# Substitutions in a minibinder against a bacterial DUF4258 protein

The starting design is an 86-residue helical minibinder modelled against a bacterial DUF4258 domain-containing protein.

Target sequence: MSKNDPFFEILTLLNCTICVTVTYWEIITQIKHPIMKGQEKLVQETLSKPDEIRRSRSDPNVYLFYQFQRPKRWLCAIIRKLNGDGFLITTYPTDAIKEGEILWQK

Starting binder: NFEGENEDDETDEQKEAYLKFFMVIRVILNQPSKFRAAEEAKELVKDLNKEQLDRIVRLMEGFLKIDNSATAIEVYEQLKEVRDAQ

Here is the predicted structure of the unmutated complex.
């Protein structure tokens, strides 16, 4: 597969579309977050139907999407959004929502 | 069921380093000029402390096993120089 081949696209709750390429998904899952292998549908759900969205305090173009899974278990998907264009930075599970300012809650 | 490791033990400084690392990776994959890619990468990390830079350099060593292009190598070498100059 070409490194630019799309793996998935999803319209986020912030009304930007995120395209994740096959190569970029492999980078996310190989470099730090192997637990996310096979979890691309869960990431898509977190981006389209989050329980909470936060804005990073250190970079105003960075948004954290959280979806509740169970007590002390959330999925976090982090995007950068600039001028209507967005891309997925990274994604991982977390035991709590700790960062950012609340932008939206379900 | 979601299974696996919990990532919550990371400090805020470690989390910032990881976010910057992934932004650097995007630069490498999308900027064909290796020197422009290195300048963009250095701008992304310019306010990070030495420990954060060292973490990014270590992560880049792992990334080079996936992408050993001239651009990835140039970015890696210049980020090492920034870390070592602190």

Helix 1 of the binder lies across a largely hydrophobic surface. Its F21, F22 and I25 meet the target helix bearing Y24, I27, I28 and I31, while its L19, F22 and R26 reach the target strand residues I78, I89, T90 and F87. Binder helix 3 adds F63 and I66 near target I31, and the binder's N-terminal loop runs past target Y92 to D95.

All structures and outcomes are computed rather than measured, with each effect judged by how one predicted interface scores against another. Each mutant is compared with the parent sequence, meaning the best design so far.

## L19I and L29F

The mutant carrying L19I and L29F, both in helix 1, is level with the parent by the score. In the parent, L19 rests on target I78, and L29 only grazes target K3, Y24 and I27. The mutant cannot be placed reliably on the target, so its contacts are unknown. Neither substitution is kept.

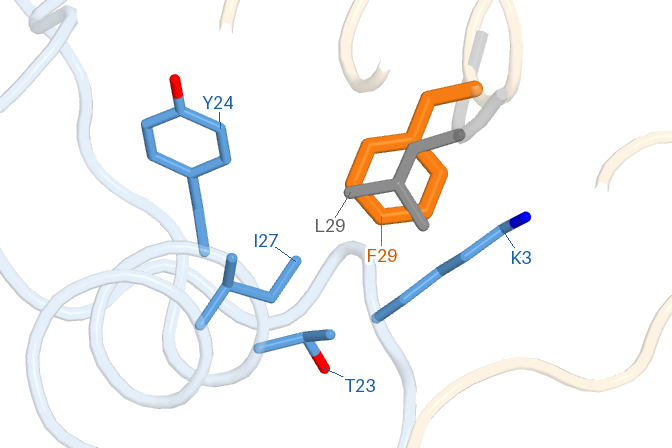
L29F is shown near target K3, T23, Y24 and I27, with the old side chain gray, the new one orange and target residues blue. Each close-up shows one of several predicted models, with close polar atoms joined by dashes; some don't hold up in repeat predictions, and the text doesn't count them.

## F21V

F21V gives a poorer predicted binder. The parent's ring extends from helix 1 to cover target I31. Valine is shorter and less suited to a helix, either of which could explain the loss, although the mutant's pose is uncertain. F21 stays.

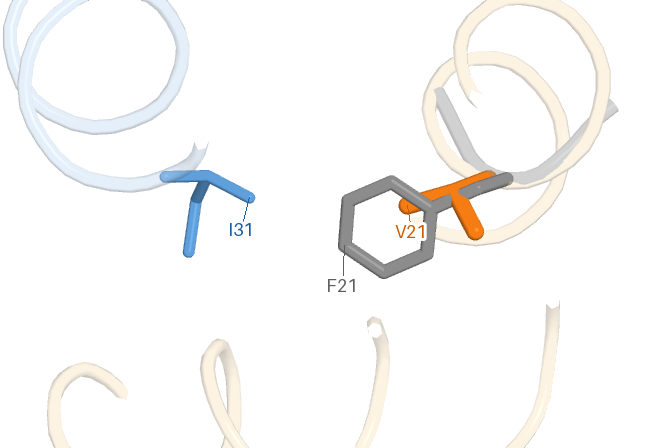
F21V is shown beside target I31, with the mutant laid onto the parent's pose.

## F22D and L29K

With F22D and L29K together, the modelled interaction gets weaker. Binder F22 normally sits among target I28, I89 and T90, where burying a charged aspartate would probably be costly. There is no dependable pose to confirm this, and the lysine may share the blame. Both are discarded.

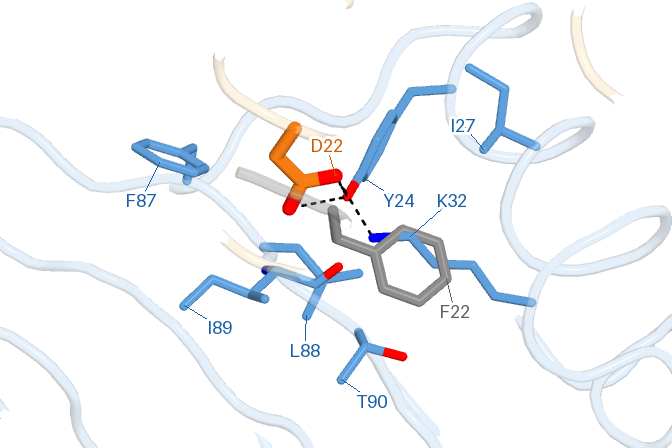
F22D is shown with target residues including Y24, I27, K32, I89 and T90.

## E3A

E3A is expected neither to help nor to hurt. This glutamate in the binder's N-terminal loop only brushes target R73, so there is probably little to lose by removing its charge. The mutant's placement is unresolved, and the parent sequence stands.

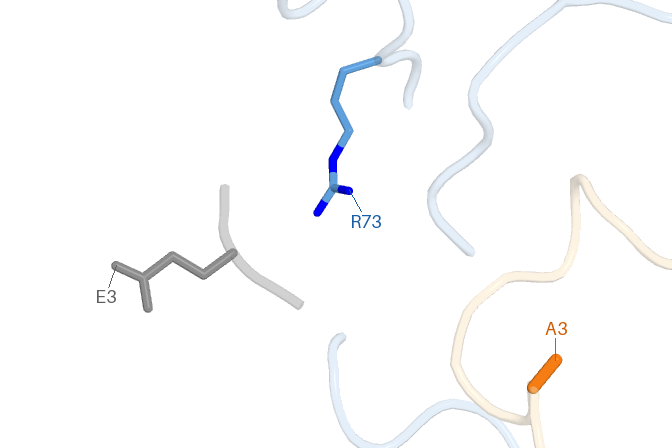
E3A is shown near target R73, with the mutant laid onto the parent's pose.

## F2R and I25P

The pair F2R and I25P is inferior by the score. In the parent, loop residue F2 lies against target I35, Q39, L42, R73 and P93, and I25 meets target Y24 and I27. Proline lacks the amide hydrogen that a helix needs, so distortion of helix 1 is a plausible cause. The pose is uncertain, however, and the two effects cannot be separated. Neither is retained.

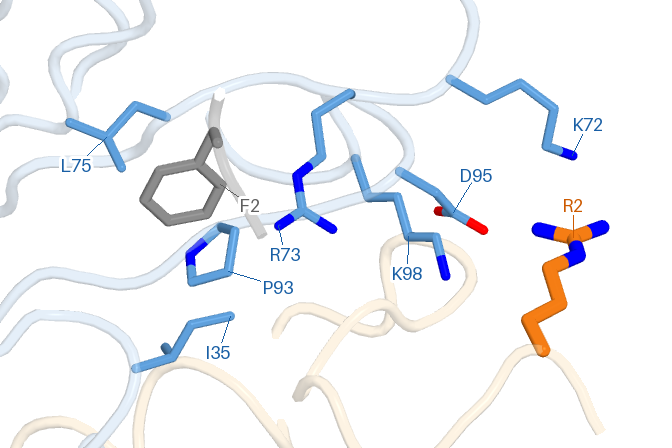
F2R is shown on the parent's pose, near target residues including I35, R73 and P93.

## R26H and F63V

Combining R26H with F63V gives a far better predicted binder. On helix 1, histidine keeps the contact that arginine makes with target F87. On helix 3, F63 touches target I27 and I31, whereas valine touches only I27.

Elsewhere, binder L29 settles on target Y24 and binder L59 on target I31. Binder K15 trades its proximity to the like-charged target K98 for a salt bridge with target E99, while binder D8 stops resting on target T94. The smaller side chains may let the helices seat more closely, but neither can be credited alone. This mutant becomes the parent sequence.

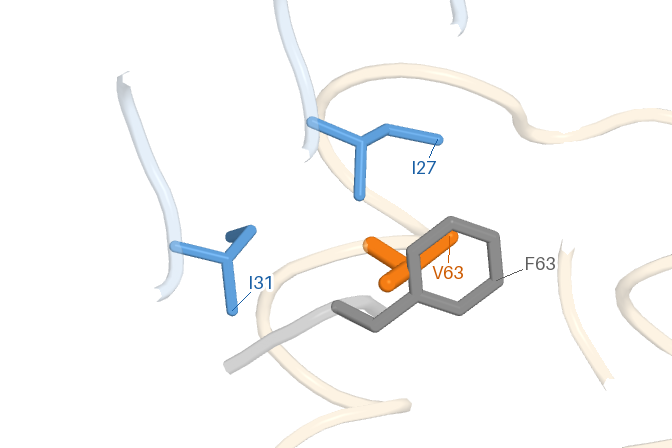
F63V is shown with target I27 and I31.

## I25A

With I25A, the modelled interaction gets much stronger. Isoleucine at this helix 1 position contacts target Y24 and I27, and alanine keeps only I27. In exchange, binder F22 gains target I27 and binder V63 gains target I31. The branched isoleucine probably acts as a wedge, holding its neighbours off the target, whereas alanine is compact and favors a helix. I25A is carried forward.

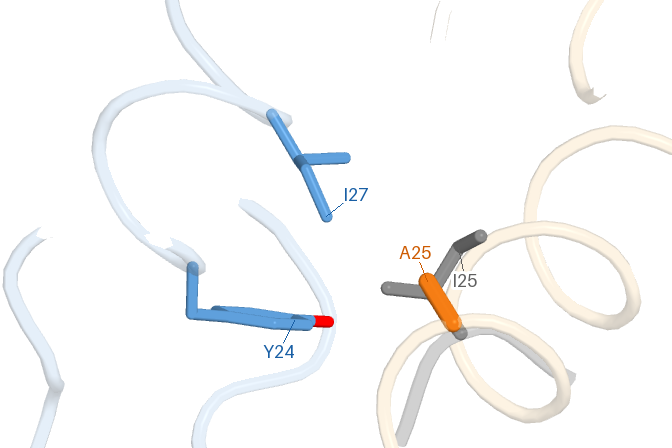
I25A is shown with target Y24 and I27.

## D67P

D67P is expected to reduce affinity sharply. Binder D67, in the loop after helix 3, forms a salt bridge with target K3, while proline makes no lasting contact. Binder V63 also loses target I27, binder I66 loses target E26, and binder E7 loses target H33. Both the missing charge pair and a stiffened backbone at the helix end may contribute. D67 is retained.

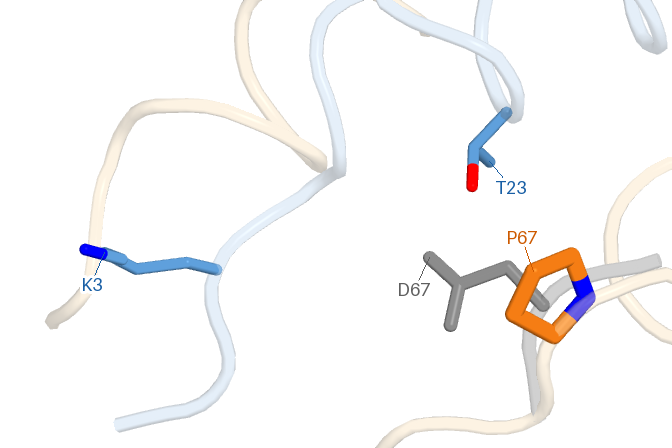
D67P is shown with target K3 and T23.

## N1Y

N1Y leaves predicted binding about the same. The terminal asparagine just skims target I35, and tyrosine finds no stable partner. Binder F2 also loses target I35, R73 and P93 without evident cost, which suggests that this end of the chain contributes little. The substitution is not kept.

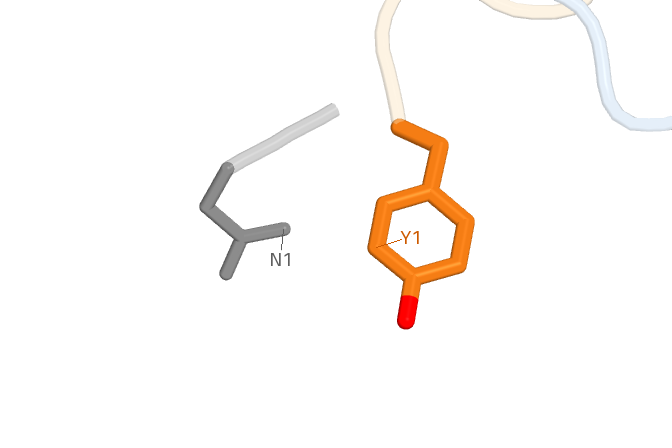
N1Y is shown with the parent laid onto the mutant's pose and no target residue close enough to draw.

## Y18D

Y18D is expected to enhance affinity. Tyrosine on helix 1 lies against target K32, and aspartate preserves that contact while adding a salt bridge. Binder L59 now reaches the same lysine, although the positive binder R55 also comes near it. Lysine offers both a hydrocarbon stem and a charged tip, and the gain probably comes from satisfying both. Y18D joins the parent sequence.

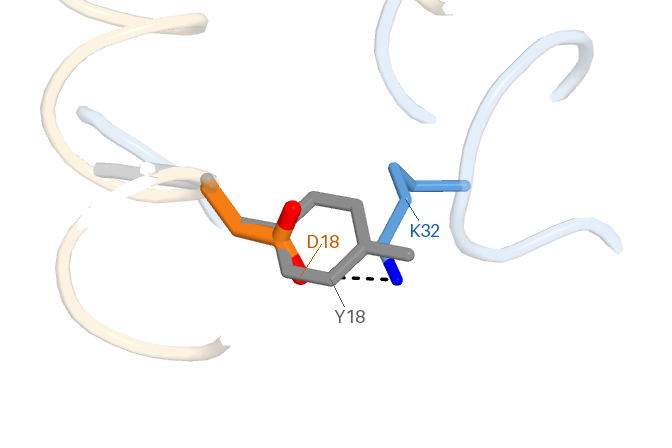
Y18D is shown with target K32.

## G4S and E5Y

G4S with E5Y makes no appreciable difference to the score. Both original loop residues touch the target only lightly, and serine makes no persistent contact. Tyrosine, however, hydrogen-bonds to target H33, lies against target I35, Y92 and P93, and makes a backbone hydrogen bond with target R73. These added contacts do not explain the flat result. The parent is unchanged.

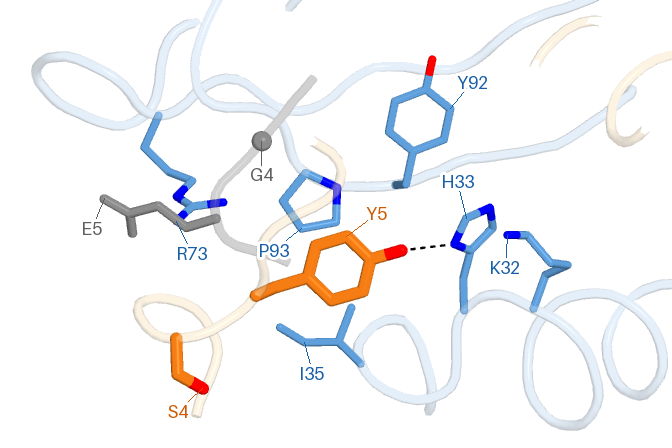
G4S and E5Y are shown near target residues including H33, I35, R73, Y92 and P93, with the parent laid onto the mutant's pose.

## F22I

The F22I mutant is far inferior by the score. From helix 1, phenylalanine spans target I27, I28, K32, I89 and T90 and makes a backbone hydrogen bond with target Y24. Isoleucine retains only I89, and a new contact between binder L19 and that residue does not compensate. Hydrophobicity alone seems insufficient here, since bridging the target's helix and strand appears to need the ring's reach. F22 stays.

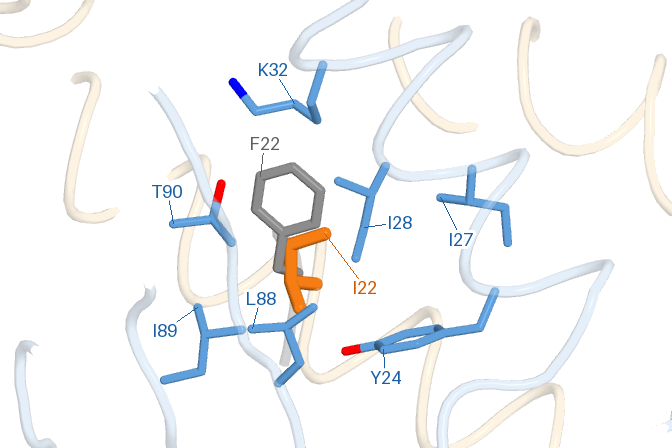
F22I is shown with target Y24, I27, I28, K32, L88, I89 and T90.

## L29V

L29V is expected to hurt. Leucine on helix 1 fits against target T23 and Y24, whereas valine only skims these and nearby residues. Binder H26 gains target Y24, but binder F22 loses target I27. Valine, which branches close to the backbone, is probably too short to fill the site. The parent keeps L29.

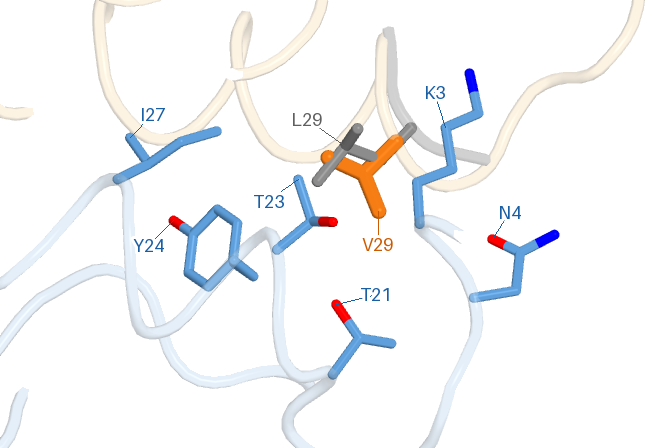
L29V is shown with target K3, N4, T21, T23, Y24 and I27.

## L29W

L29W makes a much poorer predicted binder. Tryptophan reaches target K3, T23 and I27 but gives up target Y24, and binder F22 and A25 both lose their hold on target I27. The bulky indole appears to make its own contacts at its neighbours' expense. Leucine again remains.

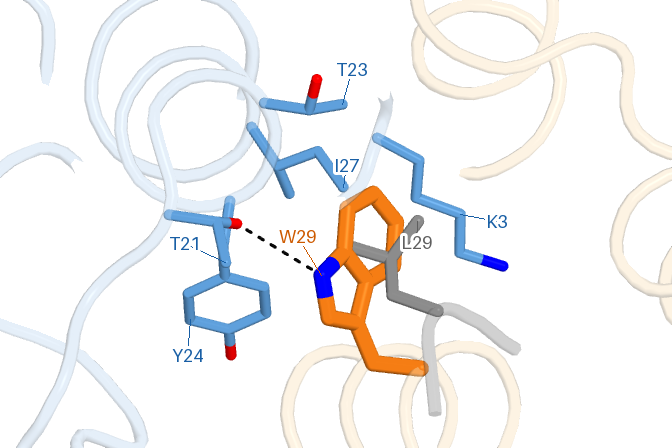
L29W is shown with target K3, T21, T23, Y24 and I27.

## F2L

The modelled interaction is essentially unchanged by F2L. In the current parent this loop position has no settled contact with the target, and leucine makes none either. A new hydrogen bond from binder D8 to the backbone of target D95 brings no evident benefit, and F2L is not adopted.

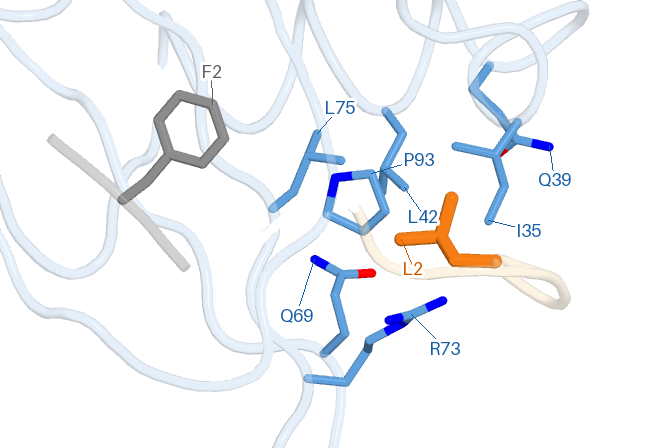
F2L is shown near target residues including I35, L42, R73 and P93, with the parent laid onto the mutant's pose.

## H26S and I66N

Together, H26S and I66N are expected to reduce affinity greatly. Binder H26 rests on target F87, which serine scarcely reaches. On helix 3, I66 covers target E26, I27, Q30 and I31, while the polar asparagine merely grazes Q30.

Binder M23 also loses target R80, and binder L59 loses target I31 and K32. New contacts from binder L19 to target I78 and I89, and from binder F22 to target H33, do not make up the difference. Lost packing on both helices is the likely cause, though each substitution's share is unknown. Neither is kept.

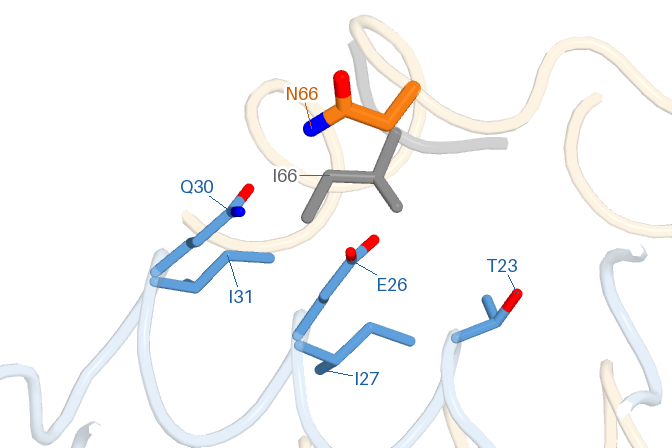
I66N is shown with target T23, E26, I27, Q30 and I31.

## N1A

N1A is on a par with the parent by the score. Neither asparagine nor alanine holds a contact with the target, as might be expected of a loose chain end. The parent sequence stands.

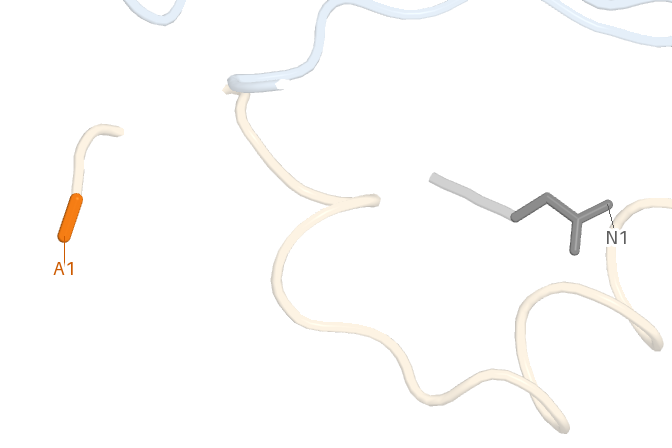
N1A is shown with the parent laid onto the mutant's pose and no target residue within drawing range.

## The design with Y18D, I25A, R26H and F63V

The best design of the series carries Y18D, I25A, R26H and F63V. It is a far better predicted binder than the starting design, and its interface is modelled with confidence.

Final binder: NFEGENEDDETDEQKEADLKFFMVAHVILNQPSKFRAAEEAKELVKDLNKEQLDRIVRLMEGVLKIDNSATAIEVYEQLKEVRDAQ

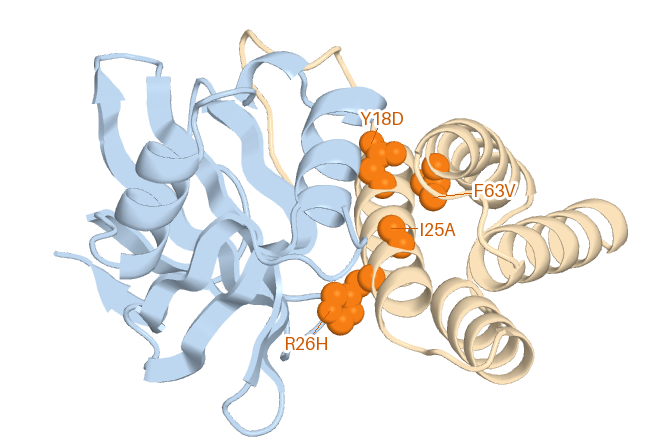
The whole complex is shown with the target pale blue, the binder pale orange and the side chains that differ from the start as orange spheres.

## What this target wants from a binder

The predictions favor two binder helices fitted closely around target I27 and I31. On helix 1, they favor phenylalanine at position 22 to bridge the target's helix and strand, another at 21 to cover target I31, and a small alanine at 25. Leucine at 29 suits target T23 and Y24 better than valine or tryptophan, while phenylalanine there is neutral in the one pairing tried. Histidine at 26, against target F87, and valine at 63 are favored as a pair, with binder L59 and I66 completing the hydrophobic face of helix 3.

At the rim, the models favor acidic side chains facing lysines: binder D18 and E10 with target K32, and binder D67 with target K3. Substitutions confined to the binder's first five residues make little predicted difference.

The predictions argue against removing the rings at 21 and 22, and against proline at 67. On the weaker evidence of paired substitutions, they also disfavor proline within helix 1 and charged or small polar residues in the hydrophobic face. A side chain is best judged by what it lets its neighbours do as well as by its own contacts.